A binder for this site had to suit a mixed chemical surface, where mostly helical segments present histidines, exposed aromatic and aliphatic side chains, and a row of acidic residues close together. The target was a putative nuclease with a TOPRIM domain from Armatimonas, and the sequence used may be one domain of it.

Target sequence: MNATQTRRFQDLHLRHVQGEVLSADDFAFYQTTLAELDAQELSEVRAHQGGVELRIQELEAELSRLQERGSQLREQLSQLRQAPQVHTA

Starting minibinder, 90 residues: MDVIELEREMVKEAKKAGVMSDEDVKRYASLDPGAVRRMRRLFRIALAPGDSEEMKKDIEKEKDPEVKEYKKKMLVGFILLMEKLIKEAQ

Structure prediction before any mutation:
């Protein structure tokens, strides 16, 4: 993808995540660009298939720590929503 | 809901929670195409049947610190979106 196409995509990406409804032409370009990126992802996944099983076991150990941290974050968010004074109306 | 709609809804929830500023959204949308591709991998995992452990695995393997932080912010947005949708379905 050349520099002009990248700039157009980034503009459309920003407008989309901000909630703007893209025109049919802009949306078609946006979808085509995303499909090209997804195709590159599939090519990389196939190239990295070896050794995945052992790597998964290592990540499972890290997952326990992240799950515990995720639970702590959800509790902290719940406590902040119940805090007596944190925000302006 | 597809990946394109999911991303927009997650950003919306992350902004409401104060996890992403307007400046964060602009920077996120400016990420290079390779980073966008890796973010979309996370979003496909989020929509797939299964557990949240696959999302955490994708975040852990991310080597770009900036992209990794956006993946964490999107995980927060996803959790909040799911809580909202579950509550509205009741």

All structures and effects on binding described here came from a prediction model, not from laboratory measurements.

In the starting complex, the binder's helices 1 and 2 lay against target Q10, H13, L14, H16 and V17, with binder I4 also reaching target F27 and L34. Helix 3 placed P33 and V36 on nonpolar surface and set R37, R40, R41 and R44 opposite the target's D38, E41 and E44. Each variant was made from the best design so far, called the reference, and compared with it.

R40→K with K56→Q probably left the binder holding the target less tightly, according to the prediction. Binder R40 had rested on target L34 and formed a salt bridge with target D38, while K56 in helix 4 had no stable contact. The variant could not be placed reliably on the target. Lysine keeps the charge but lacks arginine's broad guanidinium group, which may have mattered, although the two mutations were not separated.

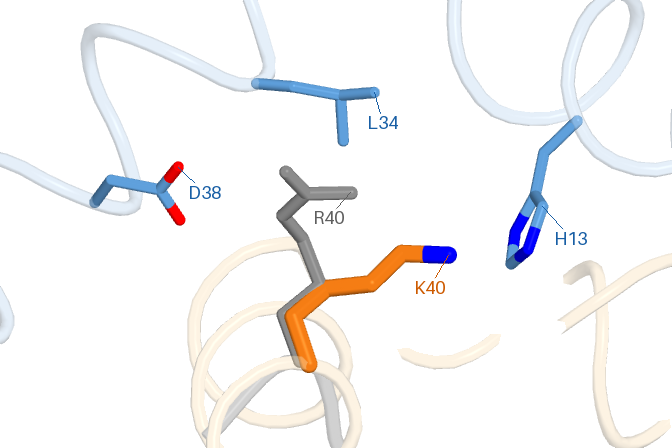
R40→K overlaid on the reference pose, with the old side chain gray, the new one orange, and target H13, L34 and D38 blue. Throughout, dashed lines are the polar contacts of just the one model drawn; a bond that most other predictions lack is treated as absent in the text.

In the variant with V25→L, R37→K and E53→I, predicted recognition of the target was poorer, and no dependable binding mode emerged. Binder R37 had lain along target L37 and Q40 and paired with target E41 and E44, acids that lysine may bridge less easily. Binder V25 had only grazed target L14 and V17, and E53 had no regular partner, but either mutation could have contributed.

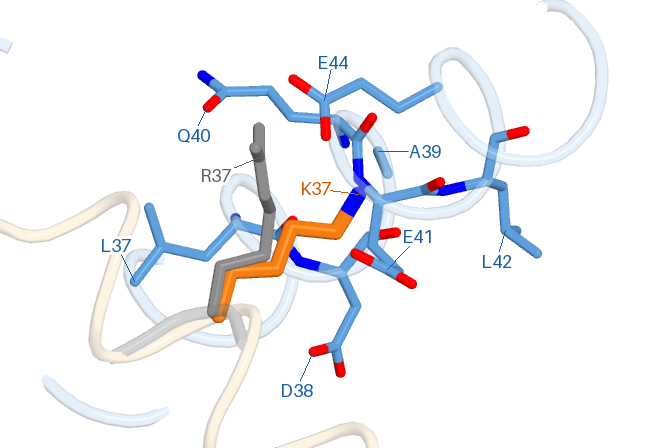
R37→K overlaid on the reference pose, near target L37, Q40, E41 and E44.

With R8→L, P33→A and R40→T, computed affinity for the target decreased. Binder R8 had touched target H16, and binder P33 had sat against target M1, T6 and L37. Threonine at position 40 could not supply the salt bridge to target D38. With several parts of the interface altered and the new pose uncertain, the loss could not be assigned to one mutation.

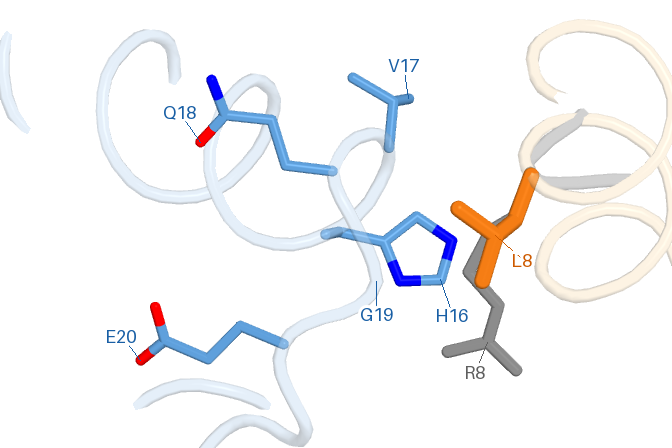
R8→L overlaid on the reference pose, beside target H16 through E20.

E60→R was predicted to leave the binder attached less tightly. Binder E60, in helix 4, had made no persistent contact with the target, and the variant had no clear placement. The contacts did not explain the cost of this charge reversal.

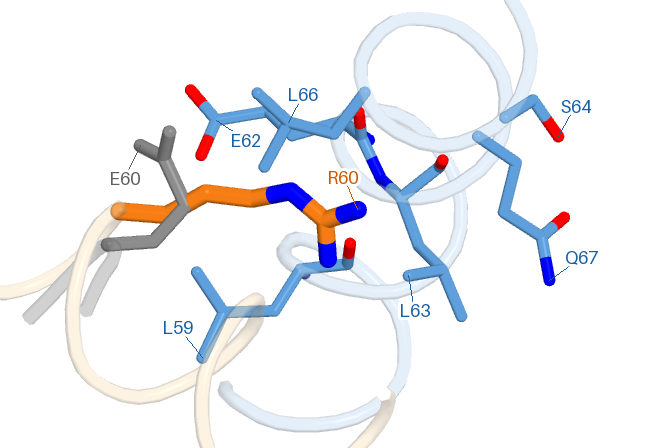
E60→R overlaid on the reference pose, with target L59, E62, L63 and L66.

In the R37→D variant, modelled recognition of the target was poorer, with no trustworthy pose. The mutation put a short, negative side chain where the binder's arginine had paired with target E41 and E44. Lost salt bridges and repulsion between acids were the likely causes. The starting design remained the reference.

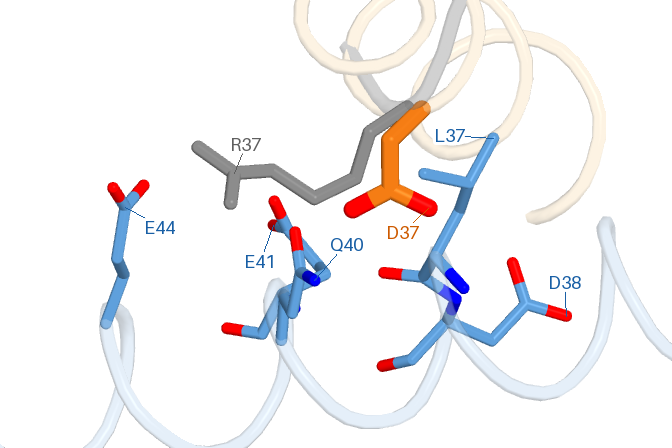
R37→D overlaid on the reference pose, facing target L37, D38, Q40, E41 and E44.

The predicted affinity of the variant with I4→M and S30→A increased greatly. Binder M4 kept the backbone hydrogen bond to target H16 and the packing against target H16, F27 and L34, and it also reached target Y30. Methionine is longer and more flexible than isoleucine, which plausibly suited this aromatic patch. Binder A30 bonded to target Q10 through its backbone, as serine had.

The pose also shifted. Binder R8 gained hydrogen bonds to the side chain and backbone of target H16, and the backbone of binder A29 gained one to target H13. Neither mutation was tested alone, so the credit belonged to the pair, and both were carried forward in the new reference.

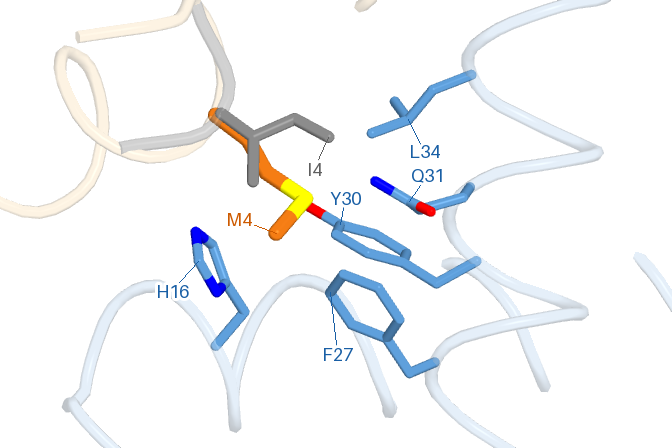
I4→M with the earlier binder overlaid on the new pose, among target H16, F27, Y30, Q31 and L34.

P33→L left the binder gripping the target more tightly in the prediction. At the start of the binder's helix 3, proline had touched target M1 and T6 in the reference, whereas leucine met target M1 and F9. Exchanging contact with a small polar residue for contact with an aromatic ring probably gave better nonpolar packing. This variant became the reference.

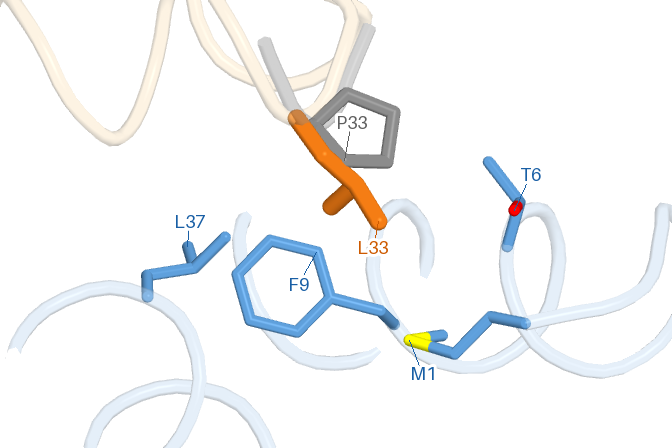
P33→L beside target M1, T6, F9 and L37.

In the variant with M4→V, E7→R and L31→F, predicted recognition was much poorer, and the complex was ill defined. Valine is probably too short to span the aromatic patch as binder M4 had. Binder E7 had hydrogen-bonded to target H13 and leaned on target V17, and arginine cannot stand in for glutamate as an acceptor. Binder L31, in a loop, had bonded to target Q10 through its backbone, so the part played by its side chain was unclear.

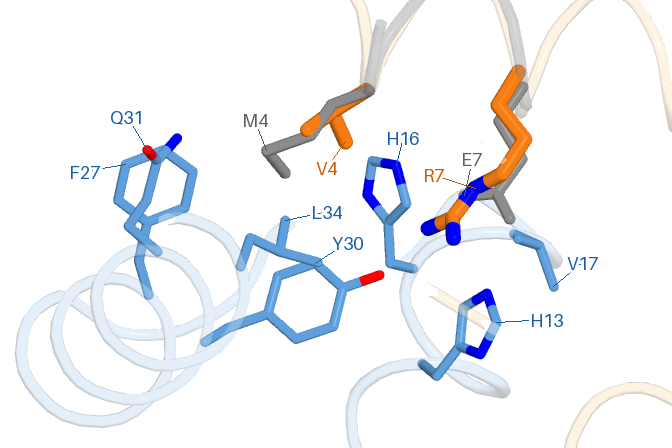
M4→V and E7→R overlaid on the reference pose, with target H13, H16, V17, F27, Y30 and L34.

The L42→F variant's computed affinity fell sharply. Neither side chain at this position in the binder's helix 3 made lasting contact with the target, but contacts around target H13 changed. Binder Y28 lost its packing there and A29 its backbone hydrogen bond, while E7 gained packing. The larger ring may have acted indirectly, by altering how the binder's helices fitted together.

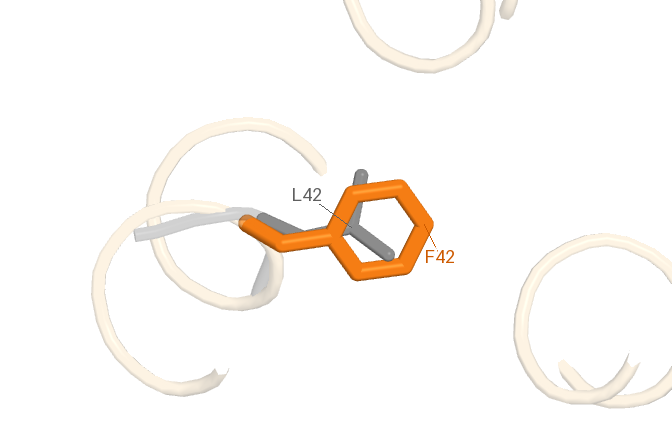
L42→F with the earlier binder overlaid on the new pose, and no target residue near enough to draw.

S52→T was expected to leave the binder holding on far less tightly, and no reliable pose was found. Binder S52, in helix 4, had no consistent partner on the target, so the contacts offered no reason why an added methyl group should cost so much.

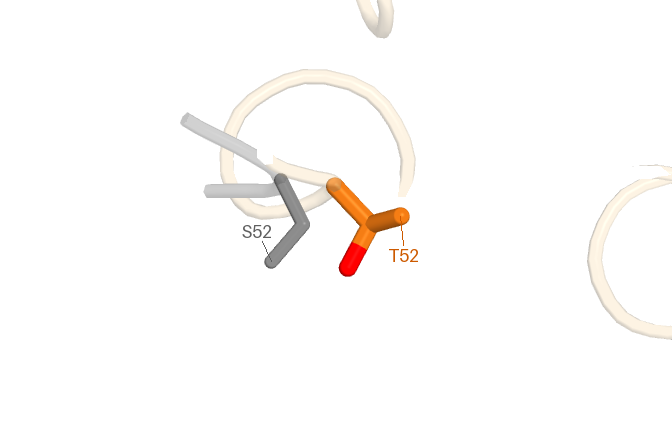
S52→T overlaid on the reference pose, with no target residue in drawing range.

In the variant with M4→A, E7→I and R41→E, modelled recognition was much poorer, and the binder's position was unresolved. Alanine removed most of the side chain that had covered target F27, Y30 and L34. Isoleucine could not keep the hydrogen bond to target H13, and glutamate put an acid where the binder had formed a salt bridge with target E41. Any of these could have contributed.

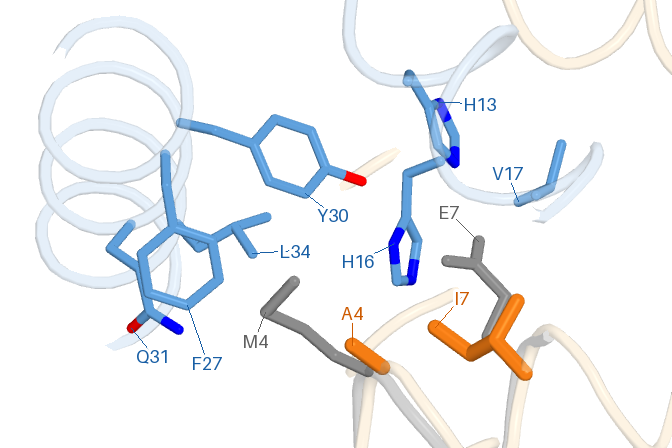
M4→A and E7→I overlaid on the reference pose, near target H13, H16, V17, F27, Y30 and L34.

The D24→E variant's predicted affinity was roughly maintained. The mutation kept the charge at a position in the binder's helix 2 where neither residue engaged the target steadily, which fitted the lack of effect. It was not carried forward.

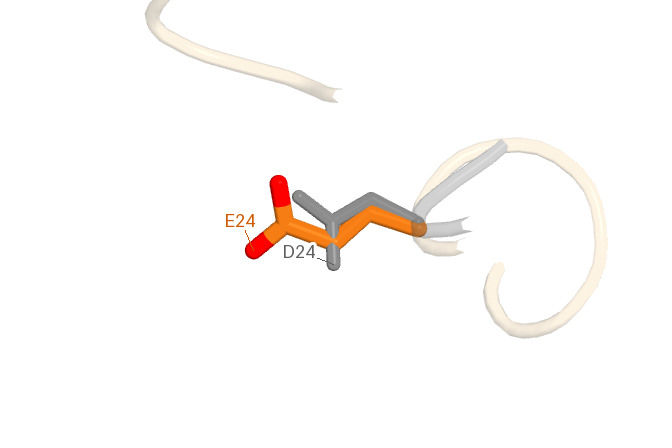
D24→E, with no target residue close enough to show.

Together, E7→R, R8→A and L31→A were predicted to loosen binding greatly, and they gave no convincing complex. The binder lost both the carboxylate that had bonded to target H13 and the arginine that had bonded to target H16 and touched G19. Alanine could in principle keep the loop's backbone bond to target Q10, so the helix 1 mutations were the likelier cause, though they were not isolated.

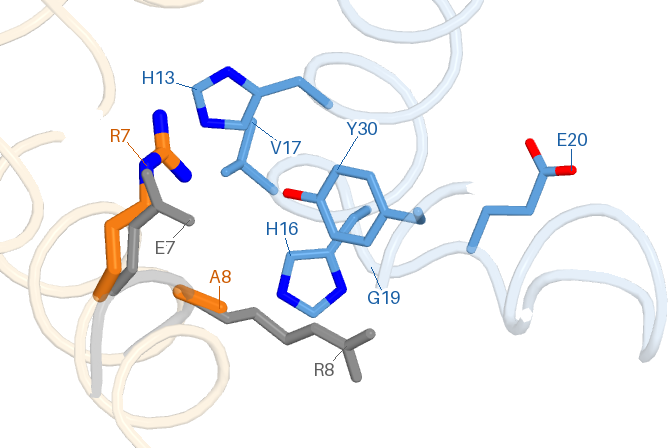
R8→A and E7→R overlaid on the reference pose, with target H13, H16, V17, G19 and E20.

In the variant with R8→K, L33→F and R44→N, computed recognition was far poorer, and the placement was uncertain. Lysine may not have reproduced the hydrogen bonding of binder R8 to target H16, and phenylalanine may have been too bulky beside target M1 and F9. Neutral asparagine gave up the salt bridge from binder R44 to target D38. Their separate costs were unknown.

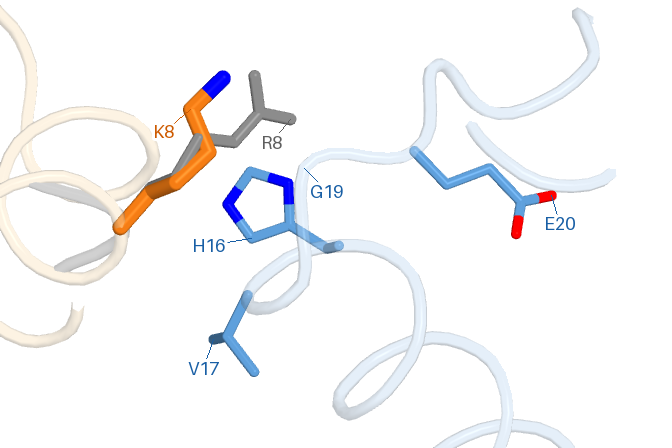
R8→K overlaid on the reference pose, beside target H16, V17, G19 and E20.

With L42→F, S52→T and I79→P, predicted affinity increased. None of these binder positions, in helices 3, 4 and 5, held a stable contact with the target before or after. The gain at the interface was a hydrogen bond from binder R8 to the backbone of target E20.

L42→F and S52→T had each been strongly unfavorable alone on the same reference, so their effects evidently depended on context. Proline tends to disrupt a helix and might have adjusted the binder's fold, but I79→P was never tried alone, and the contacts did not explain the reversal. All three mutations passed into the new reference.

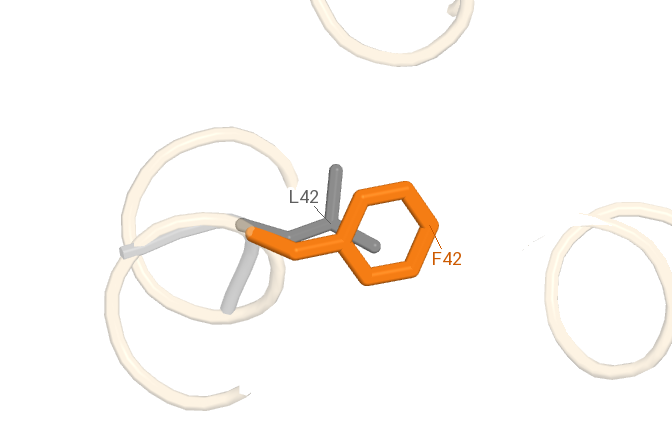
L42→F, with no target residue near enough to draw.

R8→Q with R41→E left the binder less tightly bound in the model. Binder Q8 still touched target H16 and G19 and bonded to the H16 backbone, but it lost the hydrogen bonds to the target's H16 side chain and E20 backbone, along with the packing on V17. The binder's new E41 sat close to target E41, replacing a salt bridge with like charges.

Nearby, binder R37 lost its own salt bridge to target E41 and its packing against target L37 and Q40, although binder L33 gained contact with target L37. Both glutamine's shorter reach and the repulsion could have contributed, and the reference was kept.

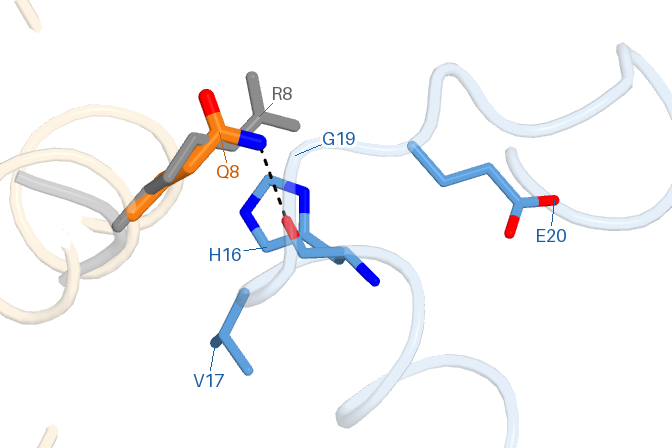
R8→Q beside target H16, V17, G19 and E20.

In the variant with E7→R, R8→Q and R37→M, predicted recognition was much poorer, with no well-defined pose. The helix 1 mutations replaced side chains that had hydrogen-bonded to target H13, H16 and E20. Methionine at binder position 37 could offer packing but no charge for target E41 and E44. Every variant containing E7→R fared much worse, although it always came with other mutations.

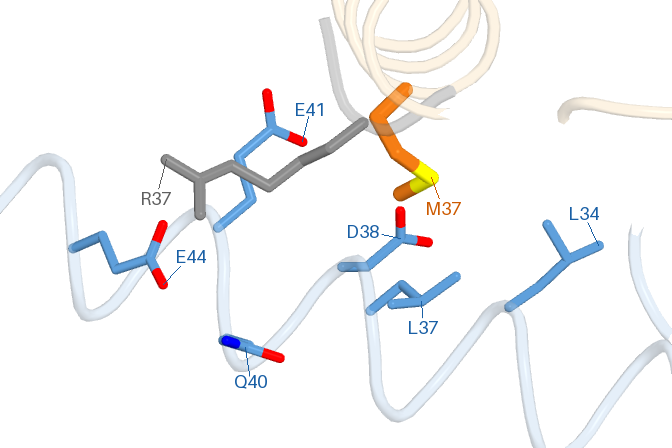
R37→M overlaid on the reference pose, near target L37, D38, Q40, E41 and E44.

The best design overall carried I4→M, S30→A, P33→L, L42→F, S52→T and I79→P. It was predicted to bind far better than the starting design, and its interface was modelled with confidence.

Final sequence: MDVMELEREMVKEAKKAGVMSDEDVKRYAALDLGAVRRMRRFFRIALAPGDTEEMKKDIEKEKDPEVKEYKKKMLVGFPLLMEKLIKEAQ

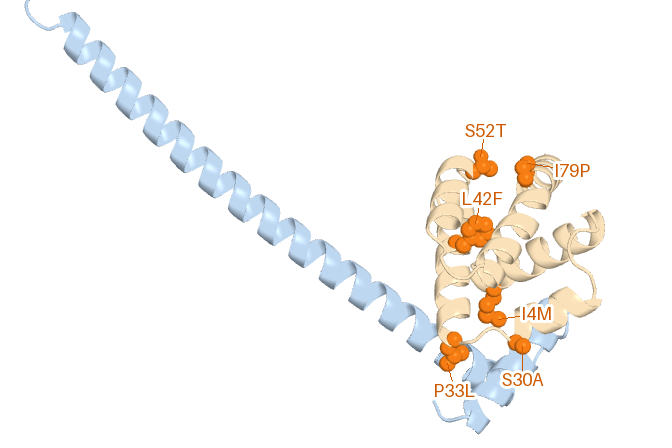
The whole final complex, with the target pale blue, the binder pale orange, and side chains that differ from the start as orange spheres.

The predictions favored a binder that matched each part of the mixed surface. For the nonpolar parts, that meant a long, flexible methionine at binder position 4 against target F27, Y30 and L34, introduced together with A30, and leucine at position 33 beside V36 over target F9. Around the target's histidines, the favored designs kept binder E7 as a partner for H13 and binder R8 as a long hydrogen-bond donor to H16 and the following loop. The backbone of binder A29 and A30 added bonds to target H13 and Q10. Opposite target D38, E41 and E44, the predictions favored arginines at binder positions 37, 40, 41 and 44.

They disfavored acids facing that acidic row, most directly at binder position 37. Variants with short side chains at position 4, replacements of E7 or R8, or lysine in place of an interface arginine also fared worse, though that evidence came from combined mutations. Positions away from the interface were not automatically safe to change, and their predicted effects could differ between single mutations and combinations.